# Editing an antibody Fv against ICEBs1 excisionase

Target, ICEBs1 excisionase from Bacillota: MNAKTDDVFVRSAELQEMLGVKRTKAFLIIKQLNKELADKGYITIRGRVPRKYFYERLGIVGAKA

Starting Fv, with VH and VL each numbered sequentially: VH: QVQLVQSGAEVKKPGSSVKVSCKASGGSVSDFIVSWVRQAPGQGLEWMGWILPRFGVINYAQKFQGRVIITADESSNTAYMELNSLKSEDTAVYYCAKERVIYDAEGYLTRDIPLDIWGQGTMVTVSS VL: DIVLTQTPLSLPVSLGDQASISCRSSQSLLDSDGNTLLHWYLQKPGQSPKLLIYKASNRASGVPDRFSGSGSGTDFTLKISRVEAEDLGVYFCSQSLRVSSDTFGAGTKLELK

A model of the two together, with the target as the first chain:
Amino acid sequence: MNAKTDDVFVRSAELQEMLGVKRTKAFLIIKQLNKELADKGYITIRGRVPRKYFYERLGIVGAKA
Amino acid sequence: QVQLVQSGAEVKKPGSSVKVSCKASGGSVSDFIVSWVRQAPGQGLEWMGWILPRFGVINYAQKFQGRVIITADESSNTAYMELNSLKSEDTAVYYCAKERVIYDAEGYLTRDIPLDIWGQGTMVTVSS
Amino acid sequence: DIVLTQTPLSLPVSLGDQASISCRSSQSLLDSDGNTLLHWYLQKPGQSPKLLIYKASNRASGVPDRFSGSGSGTDFTLKISRVEAEDLGVYFCSQSLRVSSDTFGAGTKLELK
């Protein structure tokens, strides 16, 4: 459970850059996505969201690039 | 192979706090969930919360929110549970137990094998 | 909270009997991945609980095959095909559907007649 954690998660700084939002908005987005995952029974990490879930739910970066 | 050894029994007065330790051996405390479960005399089991130390993830049962603090110290390979504002109803045996986590096929972090290794229990008696 | 109701609360047996313990959940325990998050523990007198069955039907390491779990959705059963003296104690079901709301059944005491 070591090197994979950095590759599988989107953190606030990366999300700010990808979506063009500031830190507070980035944390709120991560918090909302993690709430959705926690409601499904997954373990969530404050300040990080799984990259797969981020792309599936928001898709904005992948759709406009 | 993992073993969990808990601190000794404690007698406490109402209004005080208790901190129970859970030392892991045969594995790193950072690599699995440490859950805390209590059992009042002659009663069933009651989940209190858990920690996954590698990521600092902590979850508390709603009943204990605000009174329980669960921590871990990686250098001593020990998890801790602190229960504040003790009442006579908090008299119980307190257990720590291990839960395995994995990344599933989708890459999500999930609980895999629940409470497969238990500590020996710590009796906490709250009396005036 | 998800309520787990165990029946019976006490189950007197003779050694060699088959035993059957029921656990009913107030909600489905099926998660989004198709796993059923119902587990069984045995607590022998004076001991810590031990995991017997996880995810409804998987035997934990070292658990004899006379123990089996079945069920889905809300209704679950633990069976012991031939009760041995070391099987006496209190059996608990538990659920882990969500990360912050684990609960246990009240227990079923397996005891000699």

All structures and binding outcomes here are computed, so they are plausible estimates and not measurements.

## 1. VH F55I and VL D33Y

Pairing VH F55I in CDR-H2 with VL D33Y in CDR-L1 gives a poorer predicted binder than the parent, here the starting design. One edit trades an aromatic ring for a branched chain, and the other replaces a negative charge with a bulky ring. Neither Fv is placed reliably on the target, so contacts cannot explain the decline. Both edits are dropped.

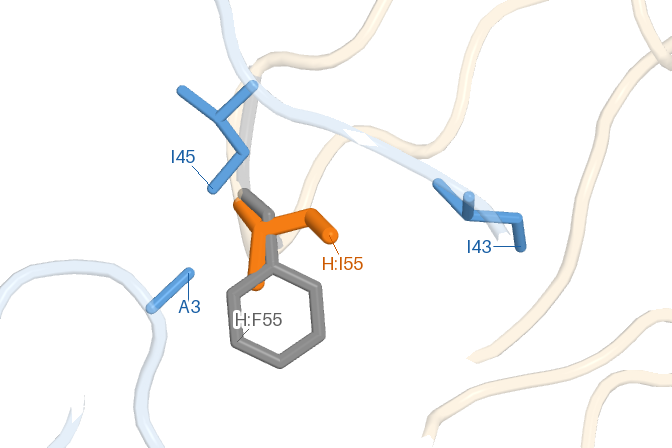
VH F55I near target A3, I43 and I45, with the parent overlaid on the variant's pose (old side chain gray, new one orange, target residues blue). The close-ups each come from a single predicted structure, whose polar contacts are dashed; a bond that most other predictions lack is treated as absent in the text.

## 2. VH R54Y and VH Y103G

With VH R54Y in CDR-H2 and VH Y103G in CDR-H3, predicted binding is about the same. The first removes a positive charge, while the second removes a ring and allows more backbone freedom. The binding geometry is uncertain before and after, and the parent stays.

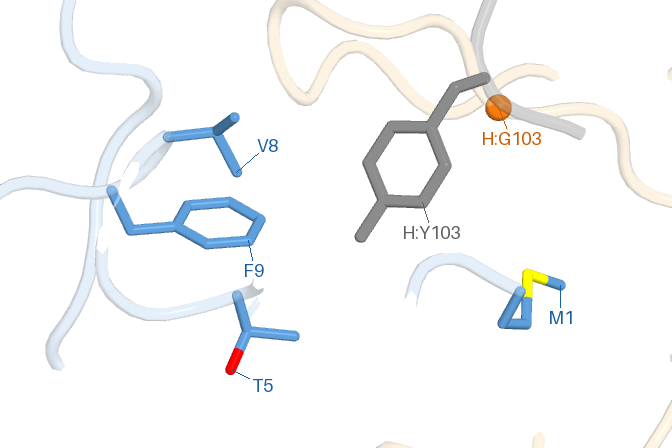
VH Y103G with target M1, T5, V8 and F9.

## 3. VH E106Y

VH E106Y, in CDR-H3, makes neither a better nor a poorer predicted binder. An aromatic side chain in place of the acid leaves the Fv without a well-defined position on the target. The edit is not kept.

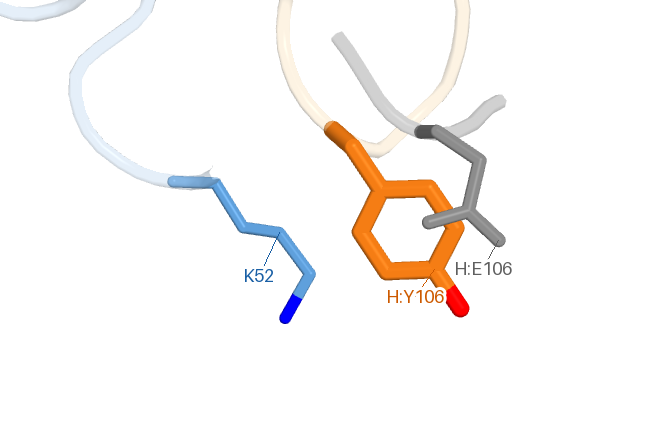
VH E106Y beside target K52.

## 4. VL L97P

The variant carrying VL L97P in CDR-L3 is a poorer predicted binder and is set aside. Proline restricts the backbone and removes an amide hydrogen, which may disturb the loop, but neither complex offers dependable contacts to check this against.

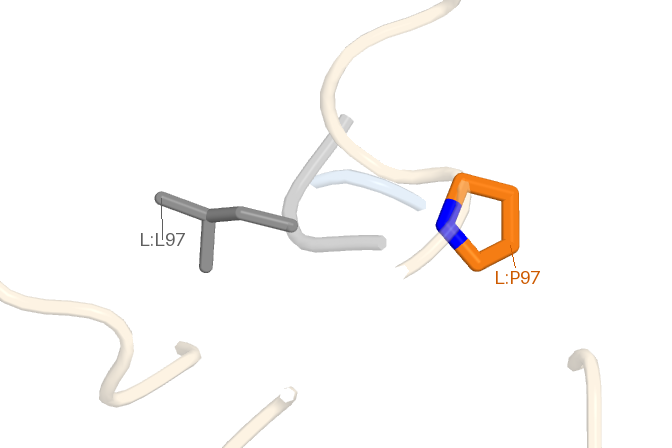
VL L97P, with the parent overlaid on the variant's pose and no target residue near enough to draw.

## 5. VH L52F and VH T110V

Together, VH L52F in CDR-H2 and VH T110V in CDR-H3 leave predicted binding essentially unchanged. Phenylalanine enlarges a nonpolar side chain, and valine keeps threonine's branched shape without its hydroxyl. The extra nonpolar surface does not settle where the Fv sits, and neither edit goes forward.

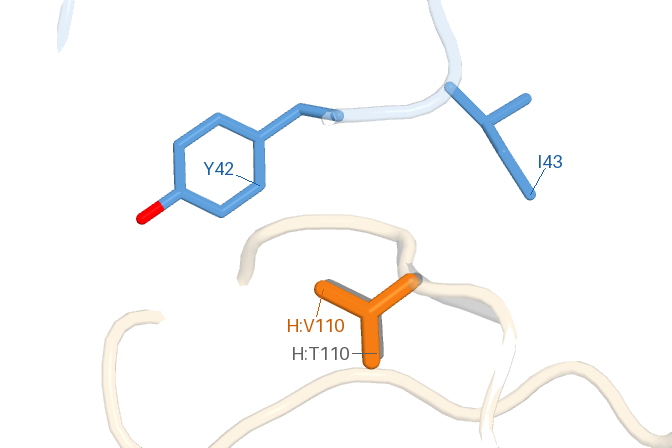
VH T110V with target Y42 and I43.

## 6. VH R54N

VH R54N in CDR-H2 yields a predicted binder on a par with the parent, which is retained. Contacts remain uncertain. Both this variant and variant 2 lose the arginine without evident cost, suggesting that its charge contributes little at this stage.

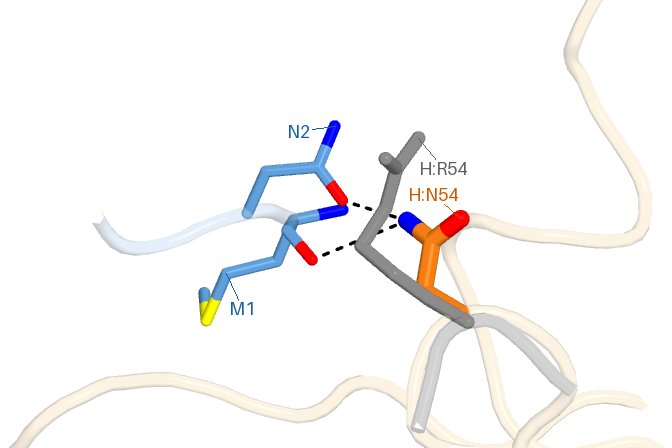
VH R54N near target M1 and N2.

## 7. VH V57G and VH E106L

A poorer predicted binder results from VH V57G in CDR-H2 combined with VH E106L in CDR-H3. Glycine strips away a small hydrophobic side chain, and leucine replaces a charged one. With no trustworthy geometry and two simultaneous edits, the loss cannot be assigned to either, and both are discarded.

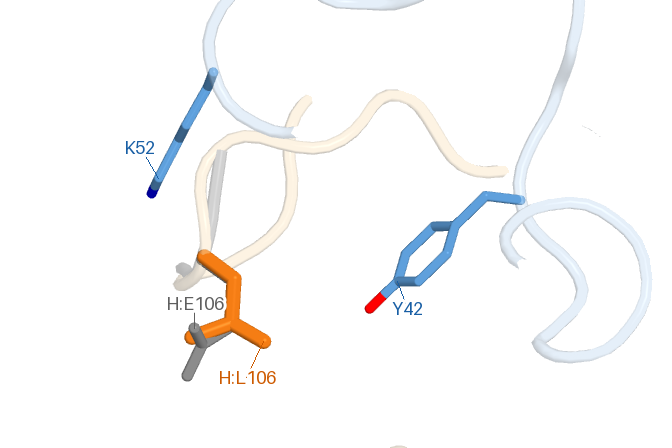
VH E106L with target Y42 and K52, the parent superimposed on the variant's pose.

## 8. VH E106M

VH E106M makes no appreciable difference to predicted binding and is not adopted. Flexible, nonpolar methionine does no more than tyrosine to fix the Fv in place. While the complex is this uncertain, tolerance of an edit says little about what the position could contribute.

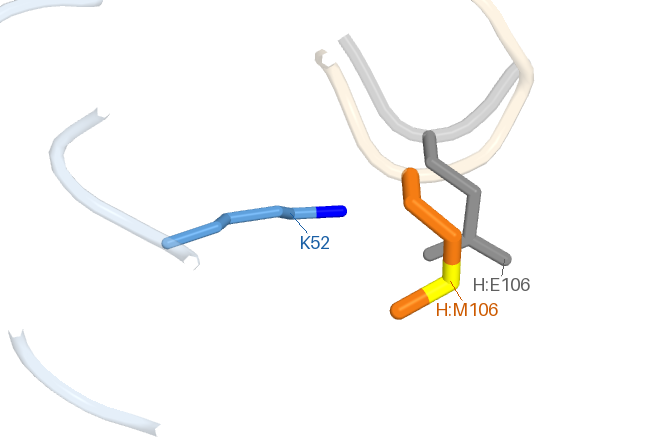
VH E106M next to target K52.

## 9. VH I33Y and VH Y108F

Combining VH I33Y in CDR-H1 with VH Y108F in CDR-H3 produces a poorer predicted binder. The added bulk at VH 33 or the missing hydroxyl at VH 108 could be responsible, but the modelled complexes are too doubtful to tell. The parent stands.

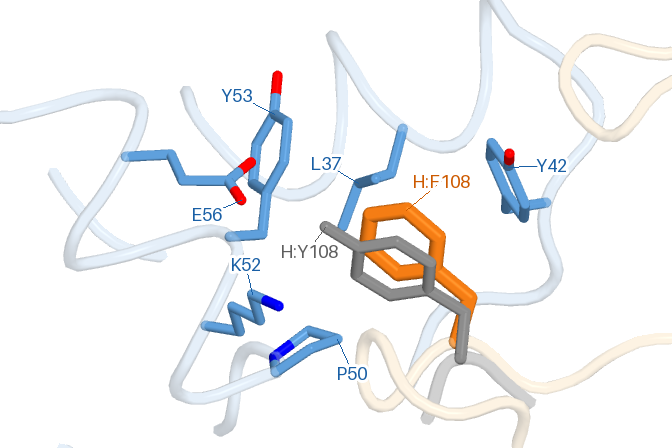
VH Y108F among target L37, Y42, P50, K52, Y53 and E56.

## 10. VL V99L

VL V99L in CDR-L3 is about as good a predicted binder as the parent. Unlike the parent, it has a credible placement, with the leucine resting against target A38, G41, Y42 and I43, where a helix runs into a loop. These contacts bring no clear advantage, so the edit is left behind.

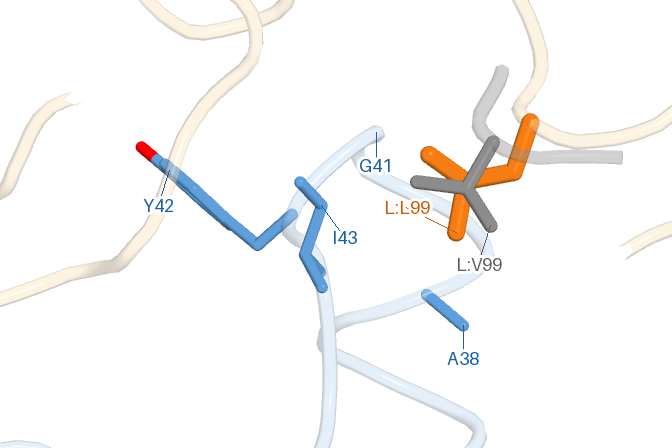
VL V99L with target A38, G41, Y42 and I43.

## 11. VL D31M

VL D31M in CDR-L1 makes a better predicted binder, which becomes the parent. The aspartate version has no reliable placement, whereas the methionine lies along target K40, G41 and Y42.

Despite the lysine, this patch offers plenty of uncharged surface: the lysine's hydrocarbon stem, the backbone at glycine and the tyrosine ring. Methionine can plausibly mould to it without the cost of stripping water from a carboxylate.

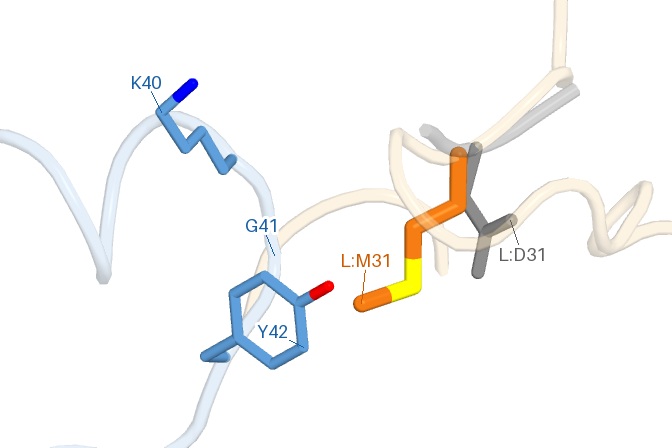
VL D31M with target K40, G41 and Y42.

## 12. VH T110R

With VH T110R in CDR-H3, the Fv is a far better predicted binder, and the edit joins VL D31M in the parent. Threonine and arginine both lie against target Y42. The new interaction is nearby, where VH Y108 gains a hydrogen bond to the backbone of target Y53, in a helix.

Arginine's long stem and flat guanidinium group are well suited to aromatic neighbours. It may brace CDR-H3 against target Y42 in a way that positions VH Y108.

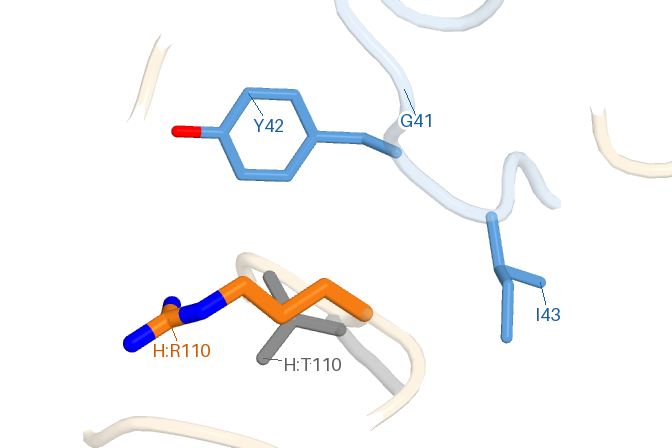
VH T110R with target G41, Y42 and I43.

## 13. VL V99T

Predicted binding holds level with VL V99T. Valine and threonine have similar shapes and both contact target I43, so the hydroxyl appears to be tolerated without adding anything. The parent keeps its valine.

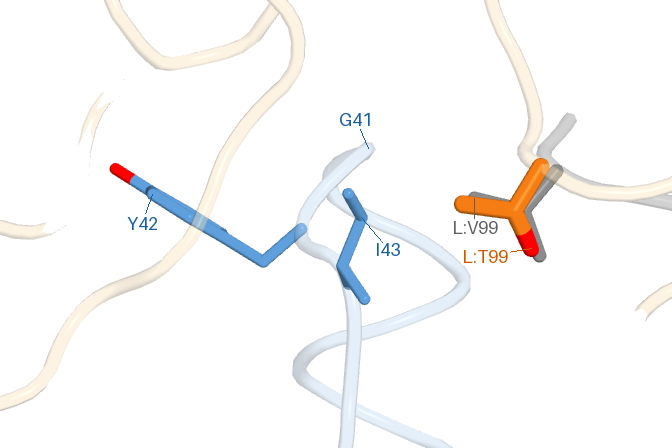
VL V99T beside target G41, Y42 and I43.

## 14. VH R110L

VH R110L turns the parent into a far poorer predicted binder. Leucine still meets target Y42, but the hydrogen bond from VH Y108 to the target Y53 backbone disappears.

This mirrors variant 12. Simply touching target Y42 seems insufficient, since threonine and leucine both do so, and arginine's reach or charge probably supports the loop arrangement. Arginine stays.

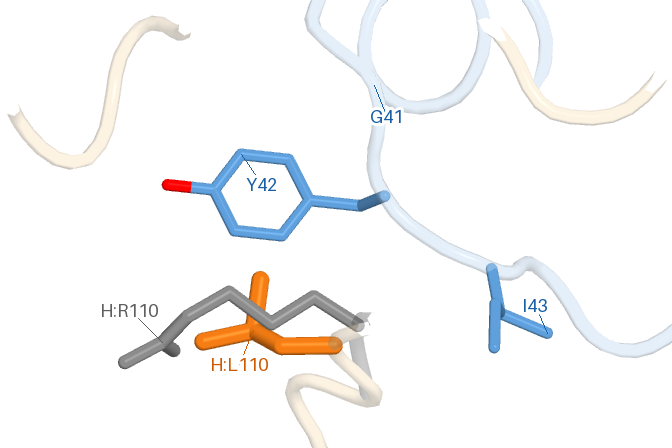
VH R110L near target G41, Y42 and I43.

## 15. VH Y103A

The CDR-H3 edit VH Y103A gives a poorer predicted binder and is rejected. The tyrosine leans on target F9, a strand residue, while alanine keeps no consistent contact with the target. Elsewhere, VL S32 loses its packing against target K40, VH V101 meets target I43, and VH L109 reaches target I45. These new aliphatic contacts apparently fail to make up for the losses, which include the aromatic pairing.

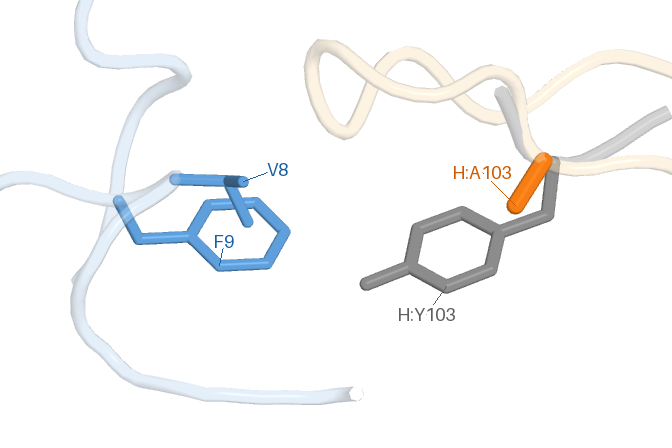
VH Y103A with target V8 and F9.

## 16. VH L109Y and VL V99P

VH L109Y in CDR-H3 and VL V99P in CDR-L3 jointly make a better predicted binder, and both enter the parent. VH 109 keeps its backbone-to-backbone hydrogen bond with target I43, but where leucine rests on that isoleucine, tyrosine spans target F9 and I45. At VL 99, contact moves from target I43 to G41. VH V101 now touches target I43, and VH Y103 leaves target F9.

The new tyrosine seems to take over as the aromatic partner of target F9, while compact proline may fit well against glycine. Neither edit is tested alone, so the gain belongs to the pair.

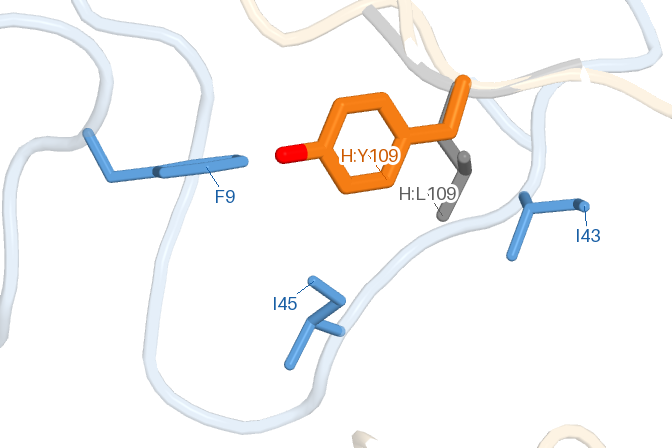
VH L109Y with target F9, I43 and I45.

## 17. VH E106R and VH R110V

A far poorer predicted binder comes from VH E106R with VH R110V, so the parent is unchanged. In the parent, VH E106 lies against target K52 and forms a salt bridge with it. Arginine at that position instead contacts target Y42 and hydrogen-bonds to it. Valine at VH 110 still touches target Y42, yet VH Y108 loses both its contact with target K52 and its bond to the target Y53 backbone. VH Y109 also leaves target I45.

Charge reversal beside a lysine is probably unfavorable. However, replacing VH R110 alone causes a large drop in variant 14, so the cost of losing the salt bridge is unclear.

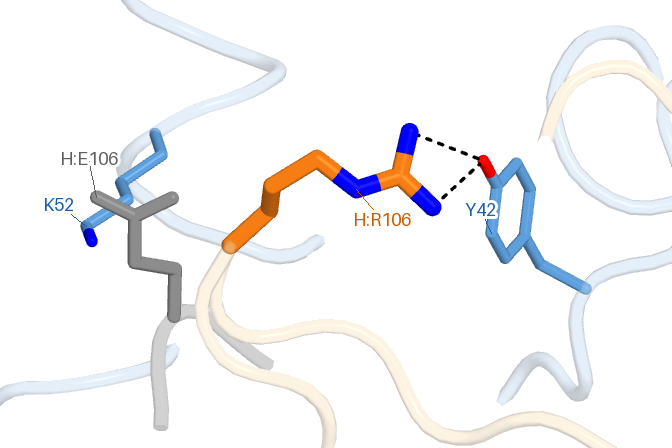
VH E106R with target Y42 and K52, the parent overlaid on the variant's pose.

## 18. VH V57D and VH E106P

The variant with VH V57D and VH E106P is a much poorer predicted binder, and neither edit is kept. Valine at VH 57 covers target I43 and I45, while aspartate retains only I45. Proline at VH 106 gives up the salt bridge to target K52 and merely grazes target V8 and P50.

The surrounding contacts rearrange. VH W50 loses target I43, and VH Y109 shifts from target F9 and I45 onto I43. VH F55 picks up target F9, and VH D104 meets target Y42. A carboxylate against isoleucine, a lost charge pair and a constrained CDR-H3 could each contribute, and this variant cannot separate them.

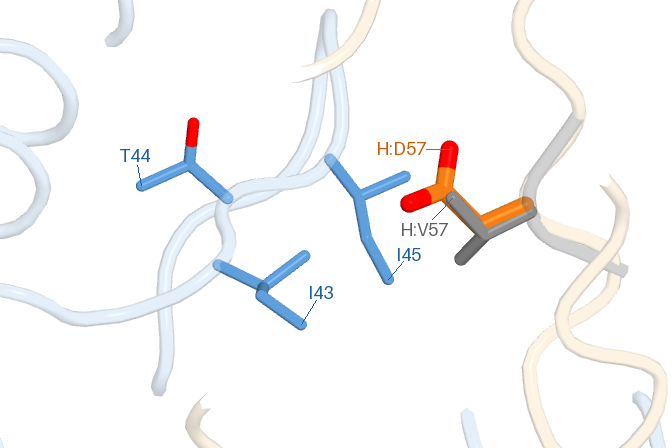
VH V57D near target I43, T44 and I45, with the parent superimposed on the variant's pose.

## The final design and what the target favors

The best design is variant 16, carrying VH L109Y, VH T110R, VL D31M and VL V99P. It is a far better predicted binder than the start, and its interface is modelled with confidence.

Final Fv: VH: QVQLVQSGAEVKKPGSSVKVSCKASGGSVSDFIVSWVRQAPGQGLEWMGWILPRFGVINYAQKFQGRVIITADESSNTAYMELNSLKSEDTAVYYCAKERVIYDAEGYYRRDIPLDIWGQGTMVTVSS VL: DIVLTQTPLSLPVSLGDQASISCRSSQSLLMSDGNTLLHWYLQKPGQSPKLLIYKASNRASGVPDRFSGSGSGTDFTLKISRVEAEDLGVYFCSQSLRPSSDTFGAGTKLELK

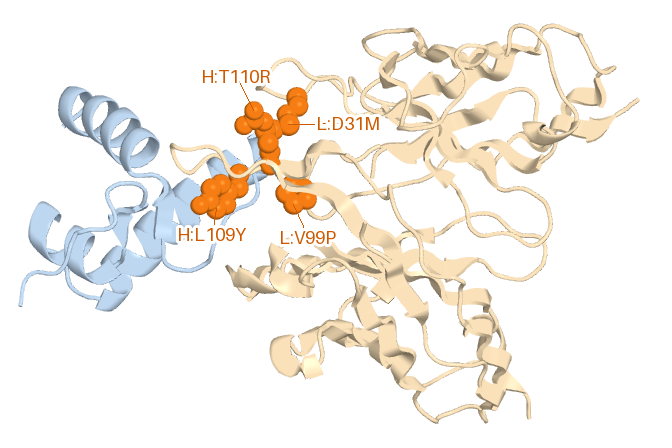
The whole final complex, with the target pale blue, the binder pale orange and the side chains that differ from the start as orange spheres.

The predictions favor a binder that surrounds the target loop from G41 to I45, with CDR-H3 doing much of the work. The clearest preference is arginine at VH 110, against target Y42. It goes with a hydrogen bond from VH Y108 to the target Y53 backbone, and that VH tyrosine also nestles among target L37, Y42, P50 and K52. An acid at VH 106 complements target K52, although its own contribution to this interface is not isolated.

Target F9, I43 and I45 appear to want aromatic and nonpolar cover. VH W50, L52, F55, V57 and V101 gather around the isoleucines. Tyrosine at VH 109 bridges target F9 and I45 while its backbone bonds to target I43.

On the VL side, the predictions favor methionine over aspartate at position 31, along target K40 to Y42. VL S32 hydrogen-bonds to target Y42 and the K40 backbone, and VL R98 to the target D39 backbone. VL 99 is more permissive: leucine and threonine are neutral, and proline is part of a favorable pair.

The predictions disfavor swapping VH R110 for an aliphatic residue, removing the ring that covers target F9 without supplying another, and putting proline at VL 97. On the weaker evidence of paired edits, they also argue against glycine or aspartate at VH 57, and arginine or proline at VH 106.